# Designing a minibinder against a DUF2642 domain-containing protein

The target was a DUF2642 domain-containing protein from Fictibacillus.

Target sequence: MFQMKHLLKKHIILKMTGGKVLEGILADVGNDILVLLSSDQYYYIPLLHIHKIRVNSSKSEAFSTSGPLISSAEKEKAISYRSILTQAKGLLTQIHVSGKQDLRGYITHVMSDYFVFYSPIYKTIYIPLFHLKWLTLCNEDNIPLTLEEAAAPAPLSRSWEEQLKKFEGRLVVFDLGTDSDKVGMLKKIDGSAVELVTTKGETLYHKLNHLKSVYVP

Starting binder sequence: GREFSFEEARRYAEFLQALIEFLQAYGLDPRSYSSSPPEVDERPLRRFERAARELAEALGSPDAEEIARRLRRLLRRPGRDTLEEARRAILR

Modelled complex:
């Protein structure tokens, strides 16, 4: 249980899972997410990915800002992860899931344990909520999605596992295809195992919780 | 999505992987209209051109070499619709 309100407006250093470090002024905090102002940009960071928080004892002055674009709109209510994602729908965002490059695009749907993200490169990507490390809003002028781009390509299931089961028998790309072991024919979802026949014909079994995104090419 | 044979799907996945690697190598944003590569490392472009040619051949295109060269030229000057133009050109 984090009691972090005393850190508001202080300069903090966040050590994330996976070894990444984010640093800035704590602008807001809720039960499951915080907002960090770093280099004039607001980062929305689910707490589950934060390994350690350190206060920078160097003097930090609060910046004069208009506040984050996404906050708790309801008086005195704390921000929440789902509320932040829901409010981000339709806004051009940059998200970090894993790897070297962030994804740039639009959250179109928020389901029970995953969200749907439209990328101009990958089109529709399905991403488990617990794999998003952080989100920022882009400062550039947004180019609005068309109605076709905003719509899911097919009816959505409520859960990540059920959504993946809809792709059985189809070619899929997990984790943006960064590893050839993650591209292939999705044969079966069975409990916590995902059976994938790779493009080289090898059958591999991935742990469901280790797959961070999927799209159907 | 388009229905592919297993070989077509394999080549399409390789095409997308090569495209991703190119965009990552140059930090290109497909929605940016002011991007230009400061210095061109030809290796990602050659890998992309090869993957495009192999996909076009798998799809039965009669002019796979010309399609691959056209797509390579397209990536040298990316714009708002470059990714969709590339997909449309290779998939018909």

All structures and effects on binding were computed with a model, not measured.

Variant 1. With Ala9 to Asp, in the binder's first helix, the predicted affinity fell below that of the starting design. Ala9 had rested against the target's Leu171, and a carboxylate probably suited that greasy neighbour poorly. The variant could not be placed reliably on the target, so its contacts were unknown, and the change was dropped.

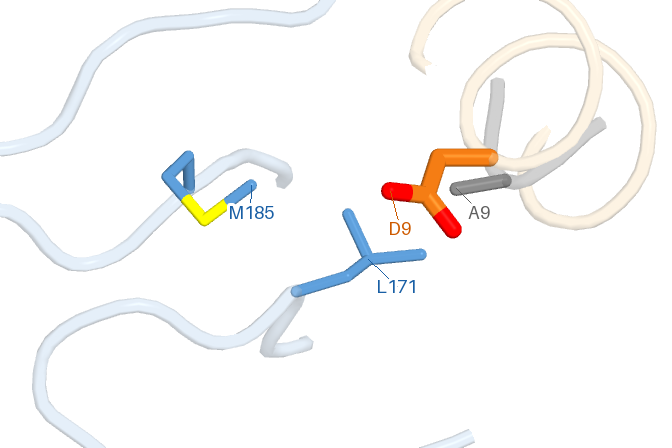
Ala9 to Asp, laid onto the earlier pose near target Leu171 and Met185, with the old side chain gray, the new one orange and target residues blue. Throughout, dashed lines are the polar contacts of just the one model drawn; some don't hold up in repeat predictions, and the text doesn't count them.

Variant 2. The model indicated that Asp29 to Gln, in a binder loop, left the interface about as strong as before. Asp29 had packed against the target's Arg104 and formed a salt bridge with it, whereas Gln29 only grazed target Asp102, Arg104 and Ile121. Either the bridge contributed little, or a new contact between binder Phe6 and target Val197 offset its loss. The starting design stayed.

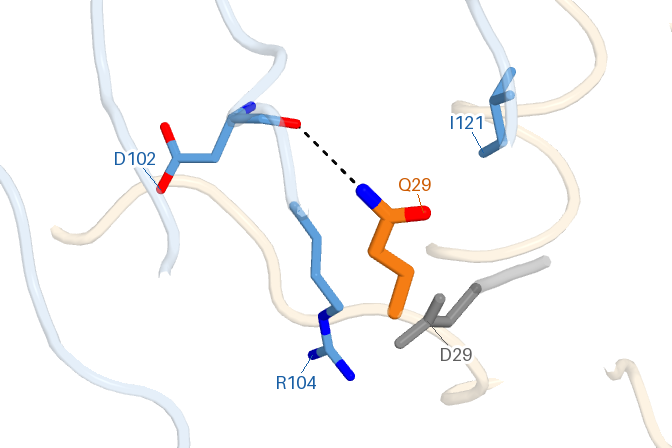
Asp29 to Gln, with target Asp102, Arg104 and Ile121.

Variant 3. Ala13 to Thr in the first helix, with Leu83 to Phe in the fourth, gave a binder predicted to be looser than the best design so far. Ala13 had made no steady contact, while Leu83 had lain against the target's Pro120 and Ile121. Both replacements added bulk, but with no dependable pose and both made together, neither could be singled out. Neither was kept.

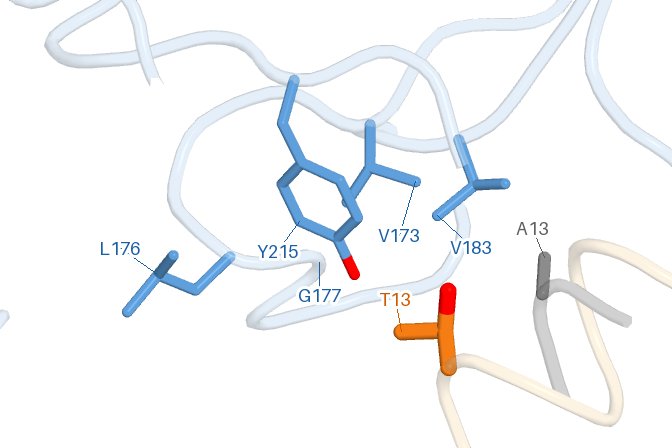
Ala13 to Thr, with target Val173, Leu176, Gly177, Val183 and Tyr215.

Variant 4. With Leu83 to Tyr, computed binding came out weaker than for the best design so far. The model again found no trustworthy pose. A large, rigid ring may have fitted the target's Pro120 and Ile121 less well than leucine, which would also agree with the result for the variant carrying Phe83. The binder retained Leu83.

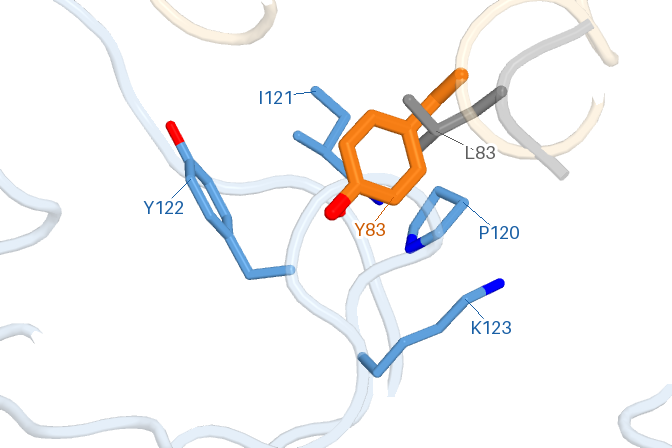
Leu83 to Tyr, laid onto the earlier pose beside target Pro120, Ile121, Tyr122 and Lys123.

Variant 5. With Phe6 to Ile, in the first helix, the predicted affinity rose sharply. Phe6 had packed against the target's Thr199, whereas Ile6 also reached Leu171, Gly184 and Thr198. The smaller, branched side chain probably settled into this patch more easily than a flat ring. Elsewhere, binder Arg87 gained hydrogen bonds to the backbone of target Pro120 and Ile121, although binder Ile20 lost its packing against target Tyr122. This became the best design so far.

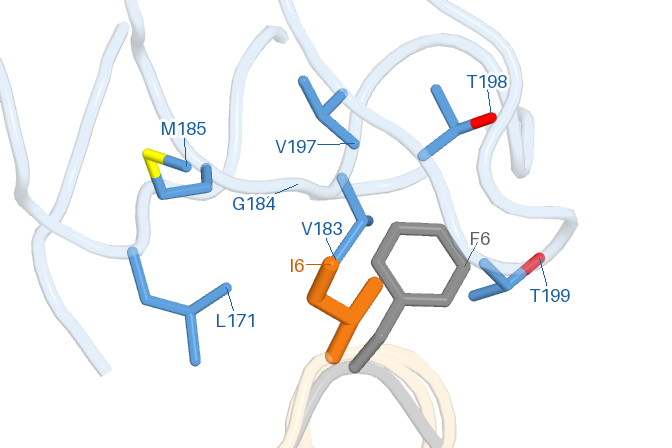
Phe6 to Ile, with the old binder laid onto the new pose near target Leu171, Gly184, Thr198 and Thr199.

Variant 6. According to the model, Phe4 to Asp, in the loop before the first helix, weakened the interface. Phe4 had lain against the target's Pro217, a common pairing for an aromatic ring, while Asp4 found no lasting partner. Binder Ala9 also lost its packing against target Leu171, and binder Arg87 its hydrogen bond to target Pro120. The ring seemed to help seat the binder, and it was retained.

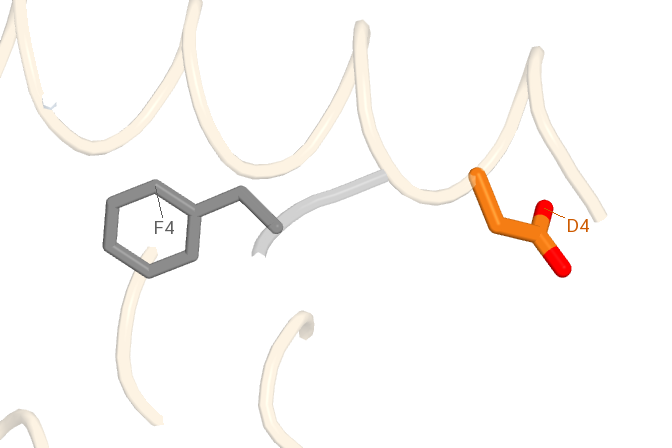
Phe4 to Asp, with the old binder laid onto the new pose and no target residue near enough to draw.

Variant 7. Phe4 to Leu, together with Glu7 to Arg in the first helix, was expected to bind more loosely than the best design so far. Leu4 still met the target's Pro217, and binder position 7 only skimmed target Thr199 with either charge. The hydrogen bond from binder Arg87 to target Pro120 disappeared again. This variant alone could not separate the two changes, and both were dropped.

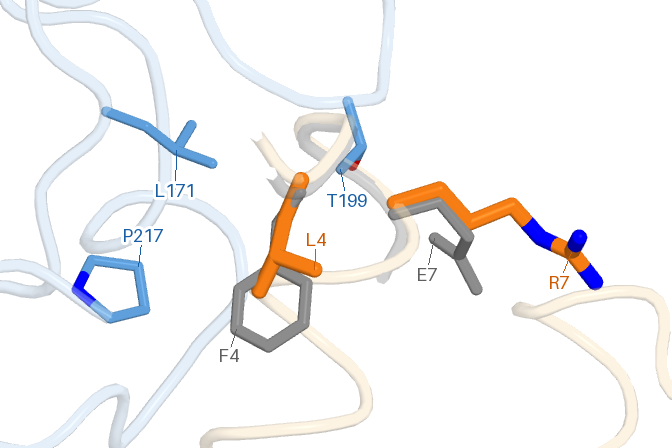
Phe4 to Leu and Glu7 to Arg, with target Leu171, Thr199 and Pro217.

Variant 8. With Ser32 to Arg, in a binder loop, modelled binding came out about equal to that of the best design so far. Ser32 had merely brushed the target's Glu140, Asp141 and Ile143. Arginine could in principle pair with those acidic residues, but it made no steady contact, perhaps remaining in solvent. The change was not carried forward.

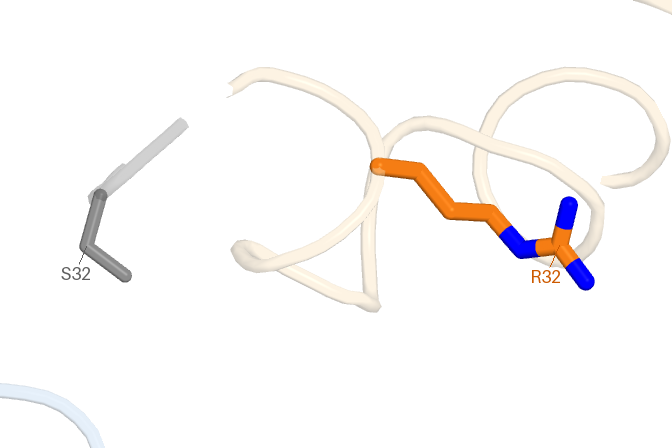
Ser32 to Arg, with the old binder laid onto the new pose and no target residue near enough to draw.

Variant 9. With Phe4 to Leu alone, the predicted affinity fell, so the loss in variant 7 did not require Arg7. Leucine preserved the contact with the target's Pro217, yet binder Arg87 lost its hydrogen bond to target Pro120, as with every replacement of Phe4. Hydrophobicity alone was apparently insufficient here, and the broad ring may have helped orient the whole binder. Phe4 stayed.

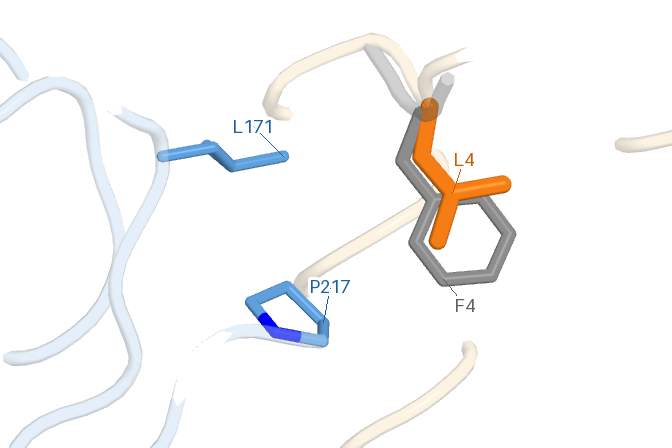
Phe4 to Leu, with target Leu171 and Pro217.

Variant 10. The model suggested that Ala13 to Leu, with Glu84 to Gln in the fourth helix, weakened the interface. Ala13 had lightly touched the target's Val173, Leu176, Gly177 and Tyr215, while Leu13 packed against Leu171, Val183 and Pro217. The binder shifted, its Phe4 leaving target Pro217 and its Ile6 leaving target Leu171 and Gly184. Gln84 also gave up the salt bridge to target Lys123. Crowding, the lost charge or both could have been responsible, and neither change was kept.

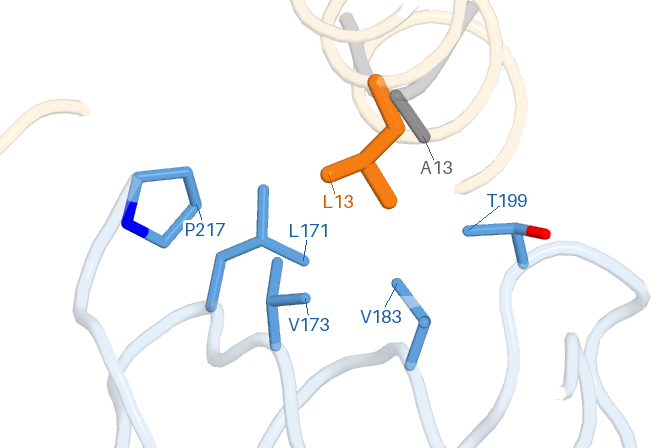
Ala13 to Leu, with the old binder laid onto the new pose near target Leu171, Val173, Val183 and Pro217.

Variant 11. Leu16 to Tyr, in the first helix, gave a binder predicted to be far looser than the best design so far. Leu16 had nestled among the target's Ile121, Tyr122 and Tyr215. No reliable pose emerged for the variant, but a plausible reading was that this hydrophobic site could not accommodate a longer side chain with a polar tip. Leu16 remained.

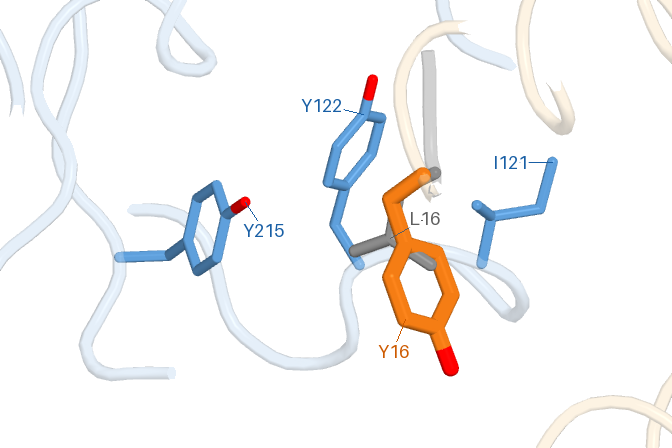
Leu16 to Tyr, laid onto the earlier pose among target Ile121, Tyr122 and Tyr215.

Variant 12. With Ile20 to Ala, in the first helix, computed binding came out much stronger than for the best design so far. Ile20 had contacted the target's Gln101, Leu103 and Ile121, and Ala20 exchanged Leu103 for Tyr122. Binder Ala13 also began to pack against target Val173. Removing bulk probably let the helix sit closer, and alanine's preference for helices may have helped. Ala20 was carried forward alongside Ile6.

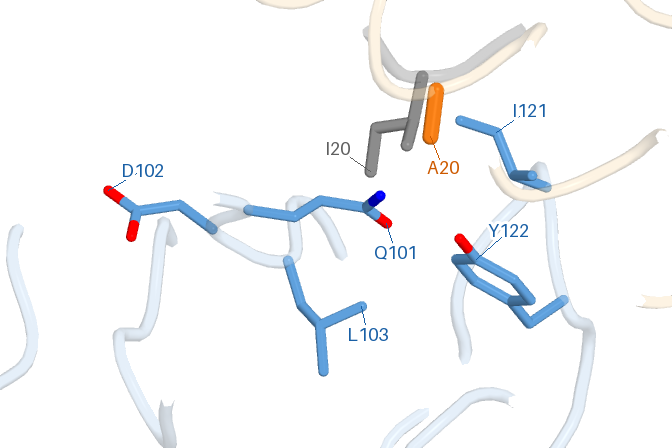
Ile20 to Ala, with target Gln101, Leu103, Ile121 and Tyr122.

Variant 13. With Ile6 to Arg, the predicted affinity dropped. Arg6 still lay along the target's Leu171, Val197 and Thr199 and made a hydrogen bond to the backbone of Thr198, but it no longer packed against Gly184. The new bond probably did not repay the cost of drawing a charge out of water into a partly nonpolar patch. The change was discarded.

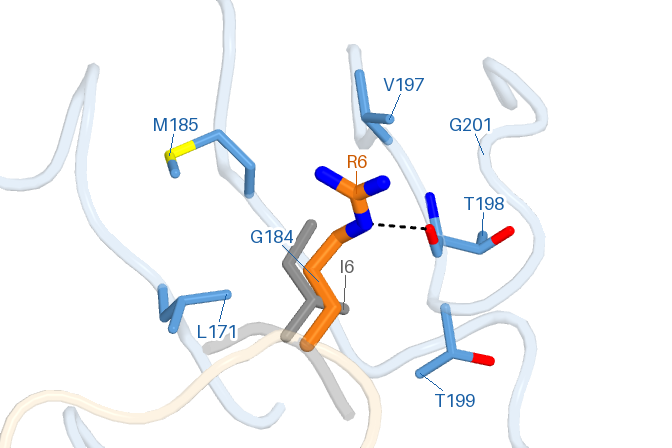
Ile6 to Arg, with target Leu171, Gly184, Val197, Thr198 and Thr199.

Variant 14. In the model, Ile6 to Leu left the strength of the interface essentially intact. Leu6 kept the contacts with the target's Leu171, Gly184, Thr198 and Thr199, losing only Val197. The site seemed to accept an aliphatic side chain of this size with either branching pattern. With no clear gain, the best design so far kept Ile6.

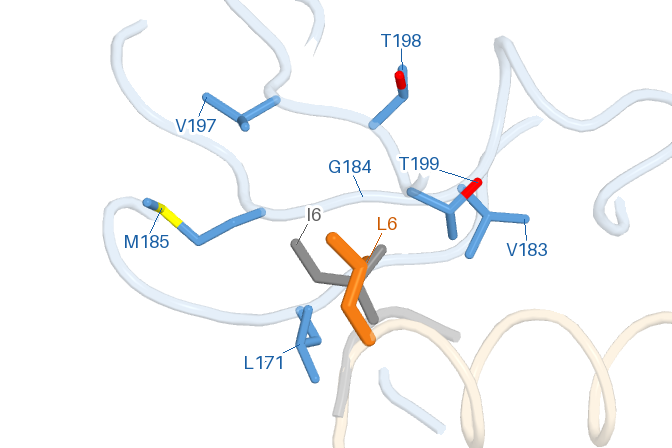
Ile6 to Leu, with target Leu171, Gly184, Val197, Thr198 and Thr199.

Variant 15. Ile6 to Leu with Leu23 to Phe, both in the first helix, was predicted to bind more tightly than the best design so far. Leu6 traded the target's Val197 for Val183, and Phe23 packed against target Ile121 as Leu23 had. In the binder's loop, Asp29 gained packing against target Arg104, though it also neared the like-charged Glu140, and Pro30 met target Ile121. Since Leu6 alone had made little difference, the gain pointed to Phe23, by itself or in concert with Leu6, perhaps because its ring covered Ile121 more fully. Both changes were kept.

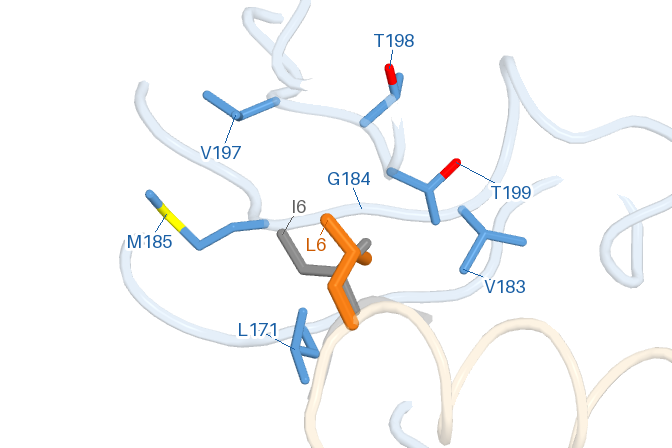
Ile6 to Leu, with target Leu171, Val183, Gly184, Thr198 and Thr199.

Variant 16. With Leu19 to Lys in the first helix and Leu83 to Glu, modelled binding came out far weaker than for the best design so far. Lys19 packed against the target's Ile121, which Leu19 had only grazed, but Glu83 kept just a faint touch on target Pro120 where Leu83 had covered both Pro120 and Ile121. Binder Gln24 also lost a hydrogen bond to the backbone of target Lys100. Charges probably suited this nonpolar patch poorly, although the blame could not be divided. Both changes were dropped.

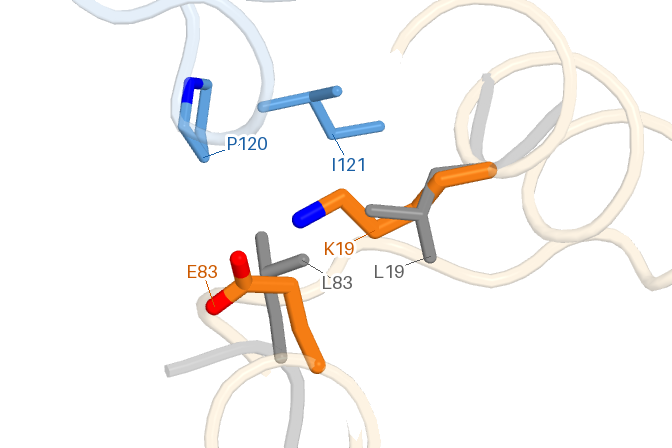
Leu83 to Glu and Leu19 to Lys, with target Pro120 and Ile121.

Variant 17. With Ala20 to Ile and Asp29 to Leu, the predicted affinity fell steeply. Ile20 added a contact with the target's Ile121, but binder Phe23 and Pro30 lost theirs, as though the extra bulk propped the helix away. Leu29 still lay against target Arg104, without the salt bridge. Variants 2 and 12 made Ile20 the likelier cause, although Leu29 was never tested alone. Neither change was kept.

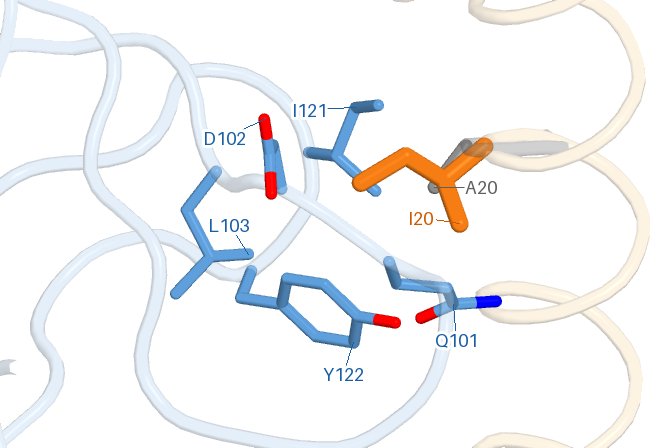
Ala20 to Ile, with target Gln101, Leu103, Ile121 and Tyr122.

The best design overall was variant 15, which was predicted to bind far better than the start and had a confidently modelled interface. Its net changes were Phe6 to Leu, Ile20 to Ala and Leu23 to Phe.

Final binder sequence: GREFSLEEARRYAEFLQALAEFFQAYGLDPRSYSSSPPEVDERPLRRFERAARELAEALGSPDAEEIARRLRRLLRRPGRDTLEEARRAILR

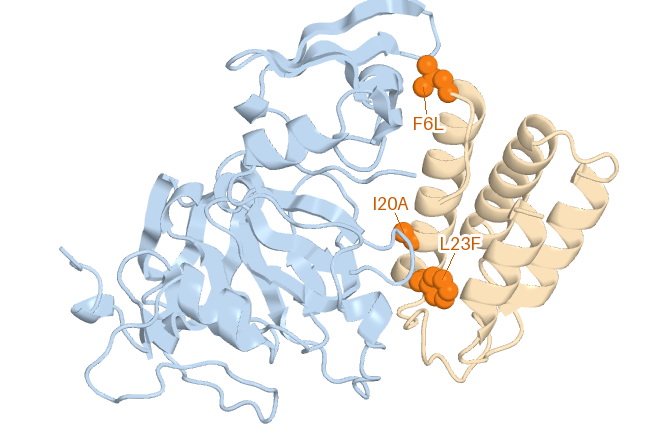
The whole final complex, with the target pale blue, the binder pale orange and side chains that differ from the start as orange spheres.

The predictions favored a binder whose first helix presented a mostly nonpolar face with carefully sized side chains. They favored Leu or Ile at position 6 against the target's Leu171, Gly184, Thr198 and Thr199, preceded by a Phe4 ring on target Pro217. Further along, they favored Leu16 among target Ile121, Tyr122 and Tyr215, a small Ala20 beside target Gln101 and Tyr122, and Phe23 on target Ile121. Alanine also appeared preferable at position 13, though its replacements were only tried with other changes. In the fourth helix, leucine was the favored residue at position 83, against target Pro120 and Ile121.

Polar contacts bordered this face. Binder Gln17, Gln24 and Arg87 formed hydrogen bonds to the target's backbone, while binder Asp29, Arg31 and Glu84 paired with target Arg104, Glu149 and Lys123, respectively. Of these, only Asp29 was changed alone, with little computed effect, so their individual worth remained uncertain.

The predictions favored avoiding charge at binder positions 4, 6 and 9, and probably next to the target's Pro120 and Ile121 at positions 19 or 83. They also argued against Phe at 6, Tyr at 16 or 83, and Ile at 20. The largest predicted gains came from making a side chain smaller, so a close fit appeared to matter more to this target than added hydrophobic bulk.